Researcher: This site is crowded with carboxylates, and a binder that covers them has to make up for the water they lose. The target is a DUF2492 family protein from Vibrio, possibly just one domain of it, and the binder is an antibody Fv.

Target sequence: MSRSVHGHKVMDLLSESDKVFNKVEFLKEMAITFGEDAAFHTCSEKELSAEGLIDLLLNKGKFIESENGLTMAANSRCDH

Starting Fv: VH: QVQLKQSDAELVKPGASVKISCKASGYTFTHYYLHWVKQKPEQGLDWIGYINPYNGYAKYNEKFKDKVTLTADKSSSTASMHLNSLTSEDSAVYFCKRNSDSNAYWGQGTTLTVSS VL: DILMTQSHKFMSTSVGDRVSITCKASQDIGNDLAWYQQKPGRSPKVLIYSASNRNTGVPDRFTGSGSGTDFTLTISNVQSEDLTDYFCQQYYSYPDTFGVGTKLELK

The two are predicted to dock like this:
């Protein structure tokens, strides 16, 4: 596994999947895709856990959690 | 504000085991990796390893792999470092730390003295 | 492992002087270098990250420069509180490694 996975790759994982995930399911998918030993970073944060990254993306409005699962916000593909 | 508070100094005998703890506050404990560093007087610092408090995954510097076990307790926001089979070479100040992009947050250090 | 070498364990200076502390990596680490200050009995404090970026609250008399293998911490207008220990750290690859430090002393 890489030393650190950029949040963009995690956003790609969600947006390119046909599957609907809640947060717990997406955390499992991140572990499968990137490994349980992966750390995550963004432009502003580093050495995040998978939970830390998802919660950061939710707090920044890049991800939206609803009854229909976890989705990308409409304008999240702009600049970081 | 981010704080890492470590357990008190320890005086132990050779061959014993010890646990050094690091309690986190001011941030979500499970969101960030936590590192451990050893400092001997006049000899500089050694990186021991890190732990992911979310899932318990740890990575170790090869020189400490058989000496150290890292654990994390989510309910108390406390990381622990277990050292086994202590010798005088383990006498040092041990730090926990959390990295950020522009900073590092260090615990106050825990002095371990191994003496017969 | 990447060896971090600080060539001077001790450097003598006077208040008001300009002093430069060097750190050499055994391989190219890009800009993945931090400088720390440590006072006796206390934990290290980050002065510089990414080789040249000052941490918040660090006086502008502290300047980091260099890239690749050769790095410098420069302290202009040395103050009495600056007479302590300084060390570098690479975070390019695990295991993270540290210089053994340079103690800045009154001449």
């Amino acid at each position: 596994m890489s030393r650190s996975v950029h949040g963009h790759k995690v956003m790609d994982l969600l947006s390119e999947s046909d599957k609907v995930f809640n947060k717990v399911e997406f955390l499992k998918e991140m572990a499968i895709t990137f490994g349980e030993d992966a750390a995550f970073h963004t432009c502003s944060e580093k050495e995040l856990s998978a939970e830390g990254l998802i919660d950061l993306l939710l707090n920044k409005g890049k991800f939206i959690e609803s009854e229909n699962g976890l989705t990308m916000a409409a304008n999240s593909r702009c600049d970081h | 504000q981010v704080q890492l508070k470590q357990s008190d100094a320890e005086l132990v005998k050779p061959g014993a085991s010890v646990k050094i703890s690091c309690k986190a506050s001011g941030y979500t404990f499970t969101h960030y990796y936590l590192h451990w560093v050893k400092q001997k007087p006049e000899q500089g610092l050694d990186w021991i390893g890190y732990i992911n408090p979310y899932n318990g995954y740890a990575k170790y510097n090869e020189k400490f792999k058989d000496k150290v076990t890292l654990t994390a307790d989510k309910s108390s926001s406390t990381a622990s470092m277990h050292l086994n089979s202590l010798t005088s070479e383990d006498s040092a100040v041990y730090f926990c730390k959390r990295n950020s992009d522009s900073n590092a947050y260090w615990g106050q250090g825990t002095t371990l003295t191994v003496s017969s | 492992d990447i060896l971090m070498t600080q060539s001077h364990k001790f450097m003598s200076t006077s208040v008001g002087d300009r002093v430069s502390i060097t750190c050499k990596a055994s391989q190219d680490i890009g800009n993945d270098l931090a400088w720390y200050q440590q006072k006796p009995g206390r934990s290290p404090k980050v002065l510089i990250y990414s080789a040249s970026n000052r941490n918040t609250g660090v006086p502008d008399r502290f300047t980091g420069s260099g890239s690749g293998t050769d790095f410098t911490l420069t302290i202009s207008n040395v103050q009495s509180e600056d007479l302590t220990d300084y060390f570098c750290q690479q975070y390019y690859s695990y295991p993270d490694t540290f210089g053994v430090g340079t103690k800045l002393e009154l001449k």

Modeller: Residues marked HC or LC belong to the antibody's heavy or light chain, numbered sequentially along each; unmarked residues are the target's. The site spans an acidic loop, including Glu45 and Glu47, and a helix bearing Glu51 and Asp55. Every structure and binding outcome here is computed, with no experimental measurement behind it.

Researcher: Does HC Tyr33→Phe, in CDR-H1, weaken or strengthen binding?

Modeller: It is predicted to strengthen it, and this variant becomes the parent, the best design so far. The hydrogen bond to the Ala38 backbone goes, but Phe still lies against Ala39, Glu47 and Leu48, keeps the main-chain pairing with Glu47, and adds Ser49. Perhaps the hydroxyl costs more to bury than its bond repays.

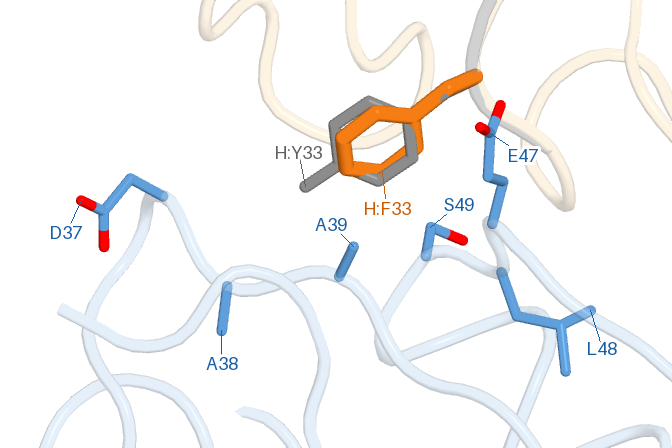
HC Tyr33→Phe near Ala38, Ala39, Glu47 and Leu48, with the old side chain gray, the new one orange and target residues blue. These views use one predicted model apiece and draw its polar contacts as dashes; the text counts only contacts that most of the models share.

Researcher: Is HC His31→Phe, in the same loop, expected to keep, gain or lose binding?

Modeller: It is likely to lose a great deal, and no reliable pose emerges. His pairs its backbone with Ser49, rests on Glu51, Gly52 and Asp55, and hydrogen-bonds to Asp55. Phe offers that carboxylate no donor, which may explain the loss.

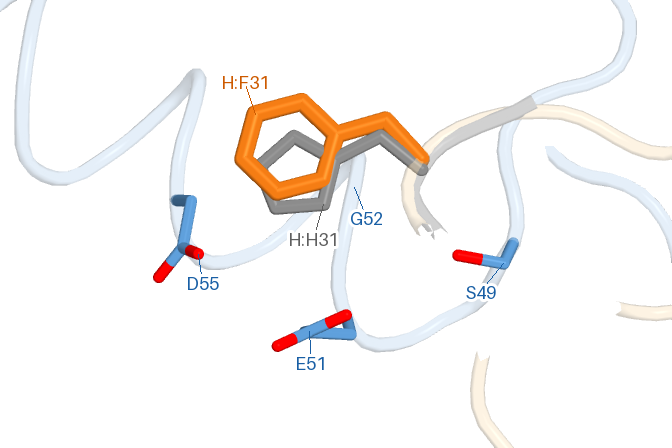
HC His31→Phe beside Ser49, Glu51, Gly52 and Asp55.

Researcher: How do HC Thr30→His and HC Phe33→Asn together alter the interaction?

Modeller: The predicted interaction is greatly diminished, leaving the placement uncertain. HC Thr30 hydrogen-bonds to Glu51 and, through its backbone, to Ser49, while HC Phe33 supplies a nonpolar surface that Asn lacks. Either change could be responsible.

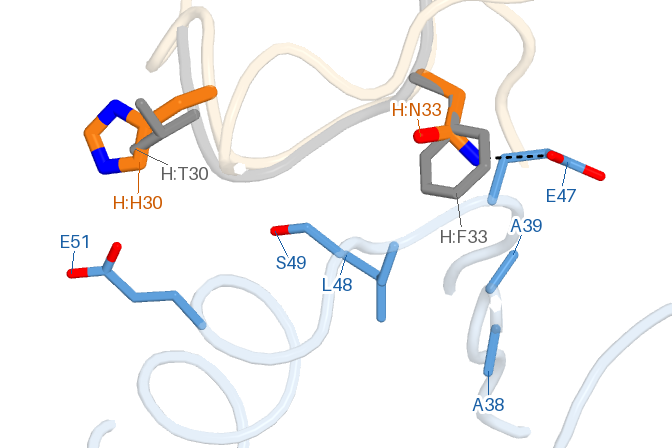
HC Thr30→His and HC Phe33→Asn near Ala39, Glu47, Ser49 and Glu51.

Researcher: Would LC Tyr92→Glu, in CDR-L3, tighten or loosen the grip?

Modeller: Neither, in the prediction, so the parent stays. Both side chains only graze Arg3, and the new negative charge forms no salt bridge with it.

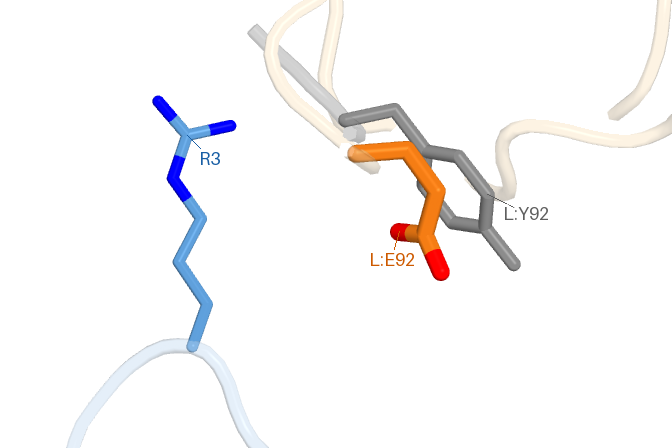
LC Tyr92→Glu beside Arg3.

Researcher: Does HC His31→Gln, combined with HC Tyr50→Arg in CDR-H2, weaken or strengthen binding?

Modeller: Predicted binding weakens sharply, with no trustworthy pose. Gln can donate hydrogen bonds but may not reproduce the imidazole's fit at Asp55. HC Tyr50 only brushes Asp37, and although Arg looks suited to an acidic neighbour, its effect cannot be separated here.

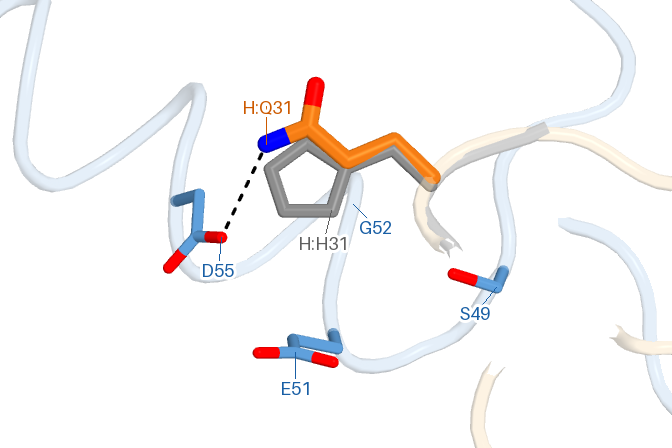
HC His31→Gln near Ser49, Glu51, Gly52 and Asp55.

Researcher: Should HC His35→Asp, in CDR-H1, keep, gain or lose binding?

Modeller: A large loss is expected, and the complex cannot be placed with confidence. His sits against Glu47 and hydrogen-bonds to it. Asp probably replaces that partnership with repulsion between carboxylates.

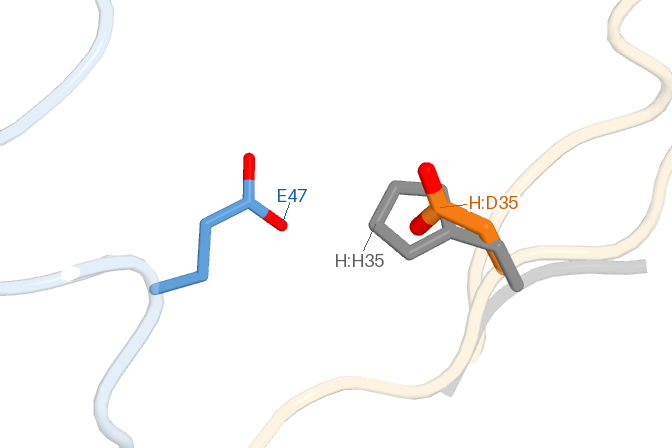
HC His35→Asp beside Glu47.

Researcher: State how LC Ser93→Asp, in CDR-L3, alters the interaction.

Modeller: It leaves the computed interaction essentially unaltered, and is not kept. Ser skims Arg3, whereas Asp skims Met1. This position seems too peripheral for the charge to matter.

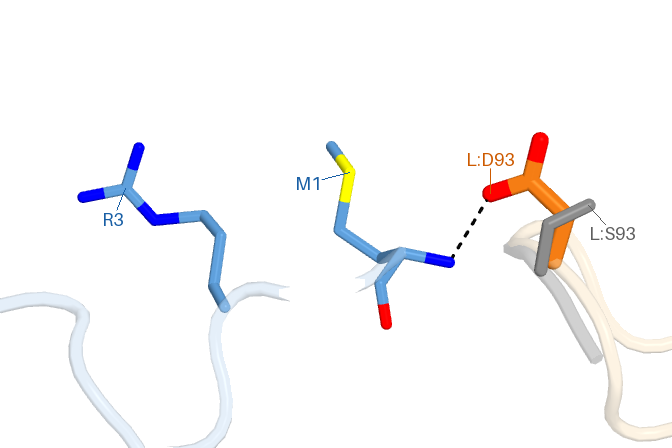
LC Ser93→Asp near Met1 and Arg3.

Researcher: Would LC Tyr91→Gly, in that same loop, tighten or loosen the grip?

Modeller: Tighten it, by prediction, making this the new parent. The hydrogen bond to Arg3 comes from the backbone and survives removal of the ring, while HC Ser100 loses its backbone bond to Lys46. These contacts don't explain the gain, though extra room or flexibility might.

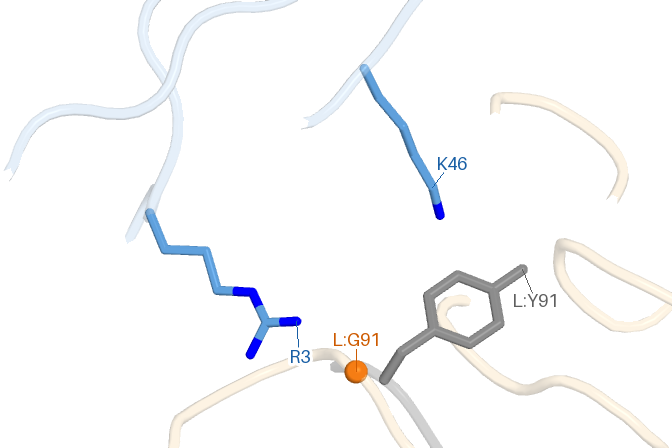
LC Tyr91→Gly near Arg3 and Lys46.

Researcher: Does HC Asp101→Val, in CDR-H3, weaken or strengthen binding?

Modeller: It weakens the modelled binding. Asp rests on Ser44; Val instead makes a backbone hydrogen bond to Glu47, and the pose shifts. HC Phe33 loses its main-chain pairing with Glu47 and its packing on Glu47 and Leu48. New contacts from HC His31 and HC Phe33 to Ser49, and from HC Tyr57 to Glu36, apparently fail to compensate.

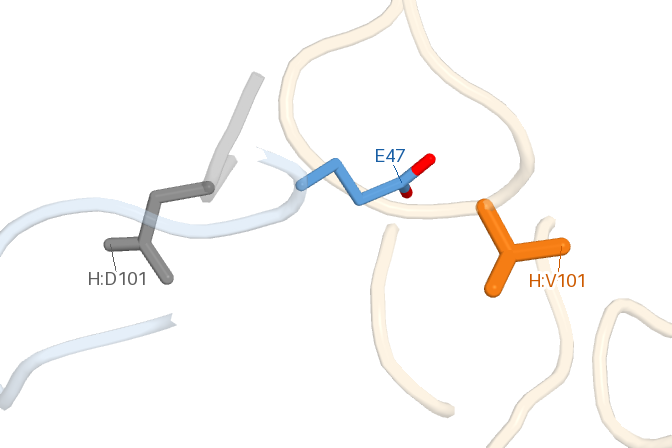
HC Asp101→Val near Glu47, with the old binder laid onto the new pose.

Researcher: Is HC His31→Val with HC Ser100→Thr, in CDR-H3, likely to keep, gain or lose binding?

Modeller: Likely to lose it heavily, with no dependable pose. Val's side chain cannot hydrogen-bond to Asp55, while HC Ser100 has only a glancing contact with Lys46. I suspect the loss of His, given the earlier Phe result, but this pair cannot establish that.

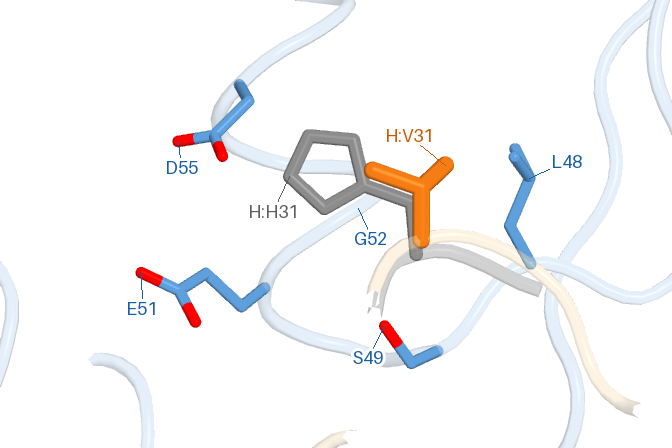
HC His31→Val near Ser49, Glu51, Gly52 and Asp55.

Researcher: How does HC Phe33→Leu, with HC Tyr54→Phe in CDR-H2, alter the interaction?

Modeller: The predicted interaction is enhanced, and both changes enter the parent. Leu gives up Leu48 but retains Ala39 and Glu47, including the main-chain pairing. HC Phe54 covers Leu27, Ser49 and Glu51 just as Tyr does, and HC His31 gains a backbone bond to Ser49. Neither change can be credited alone.

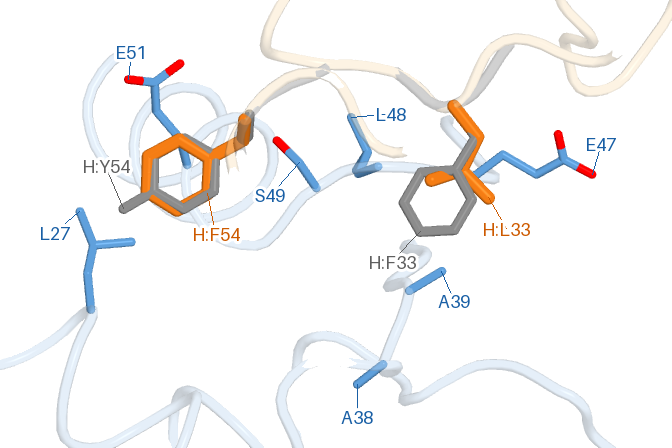
HC Phe33→Leu and HC Tyr54→Phe near Leu27, Ala39, Glu47, Ser49 and Glu51.

Researcher: Would HC Phe54→Leu tighten or loosen the grip?

Modeller: It is expected to loosen it. Leu still meets Ser49 and Glu51 but no longer reaches Leu27. HC His31 picks up a hydrogen bond to Glu51, yet the ring's hydrophobic contact seems worth more.

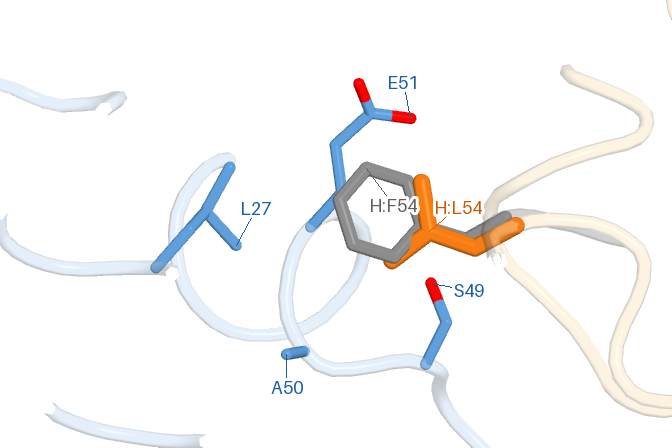
HC Phe54→Leu near Leu27, Ser49 and Glu51.

Researcher: Does HC Asp101→Glu weaken or strengthen binding?

Modeller: Neither; predicted binding is steady, and Asp stays. In this parent Asp lies against Glu45, whereas Glu lightly touches Ser44 and Lys46, and HC His31 loses a backbone bond to Ser49. Set beside Val, this suggests that a polar or unbranched side chain matters more here than exact length.

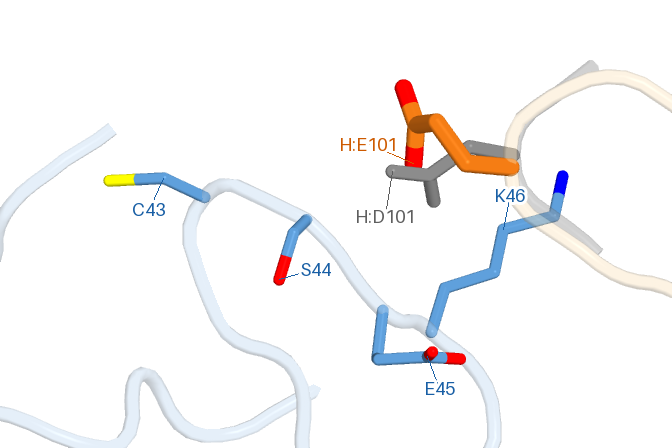
HC Asp101→Glu near Ser44, Glu45 and Lys46.

Researcher: Is HC Leu33→Tyr expected to keep, gain or lose binding?

Modeller: It is expected to lose a lot. Tyr restores the hydrogen bond to the Ala38 backbone and the contact with Leu48, and HC Tyr32 settles against Glu45, while HC His31 drops a backbone bond to Ser49. The contacts hardly account for so large a fall, but the direction agrees with the first variant: Tyr's bulk and hydroxyl may fit poorly here.

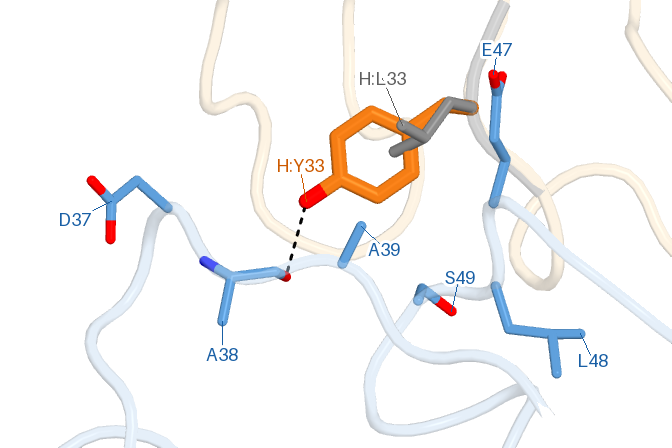
HC Leu33→Tyr near Ala38, Ala39, Glu47 and Leu48.

Researcher: State how LC Gly91→Glu alters the interaction.

Modeller: The modelled interaction is diminished, so Gly stays. Glu keeps the backbone bond to Arg3 and even adds a salt bridge to Lys46. Since Gly also outperforms Tyr, a sizeable side chain may crowd this spot or restrict the loop.

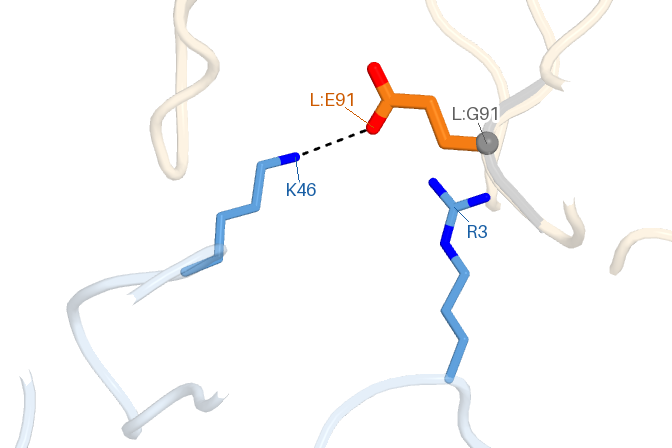
LC Gly91→Glu near Arg3 and Lys46.

Researcher: Which design comes out best overall?

Modeller: The one carrying HC Tyr33→Leu, HC Tyr54→Phe and LC Tyr91→Gly. It is predicted to bind far better than the starting Fv, with a confidently modelled interface.

Final Fv: VH: QVQLKQSDAELVKPGASVKISCKASGYTFTHYLLHWVKQKPEQGLDWIGYINPFNGYAKYNEKFKDKVTLTADKSSSTASMHLNSLTSEDSAVYFCKRNSDSNAYWGQGTTLTVSS VL: DILMTQSHKFMSTSVGDRVSITCKASQDIGNDLAWYQQKPGRSPKVLIYSASNRNTGVPDRFTGSGSGTDFTLTISNVQSEDLTDYFCQQGYSYPDTFGVGTKLELK

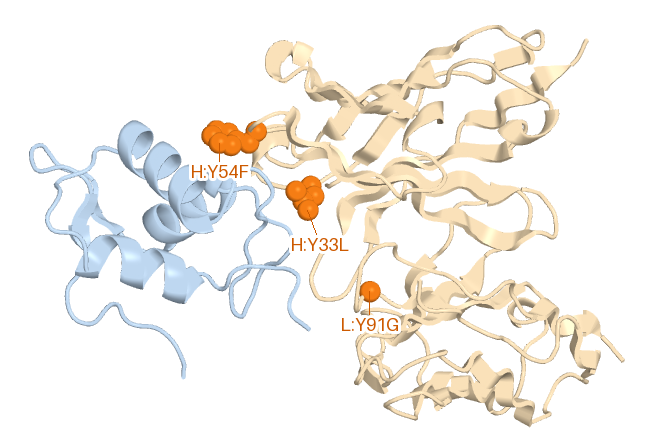
The whole final complex, with the target pale blue, the binder pale orange and side chains that differ from the start as orange spheres.

Researcher: What does this target want from a binder?

Modeller: The predictions favor hydrogen-bond donors facing its carboxylates, above all HC His31 at Asp55 and HC His35 at Glu47. HC Thr30, HC Tyr32 and HC Asn99 also bond to Glu51, Glu45 and Glu47 respectively, though none is tested alone. HC position 33 prefers a nonpolar side chain, Leu or Phe, with its backbone paired to Glu47. HC position 54 favors a ring that reaches Leu27, and HC position 101 accepts Asp or Glu. Near Arg3, which LC Tyr94 rests against and LC Asp96 salt-bridges, Gly is preferred at LC position 91, while acids at LC positions 92 and 93 bring no benefit.

The predictions argue against replacing either histidine, and against Tyr at HC position 33, Val at HC position 101 or bulk at LC position 91. They also warn against trusting an added hydrogen bond or salt bridge, since either can accompany weaker computed binding.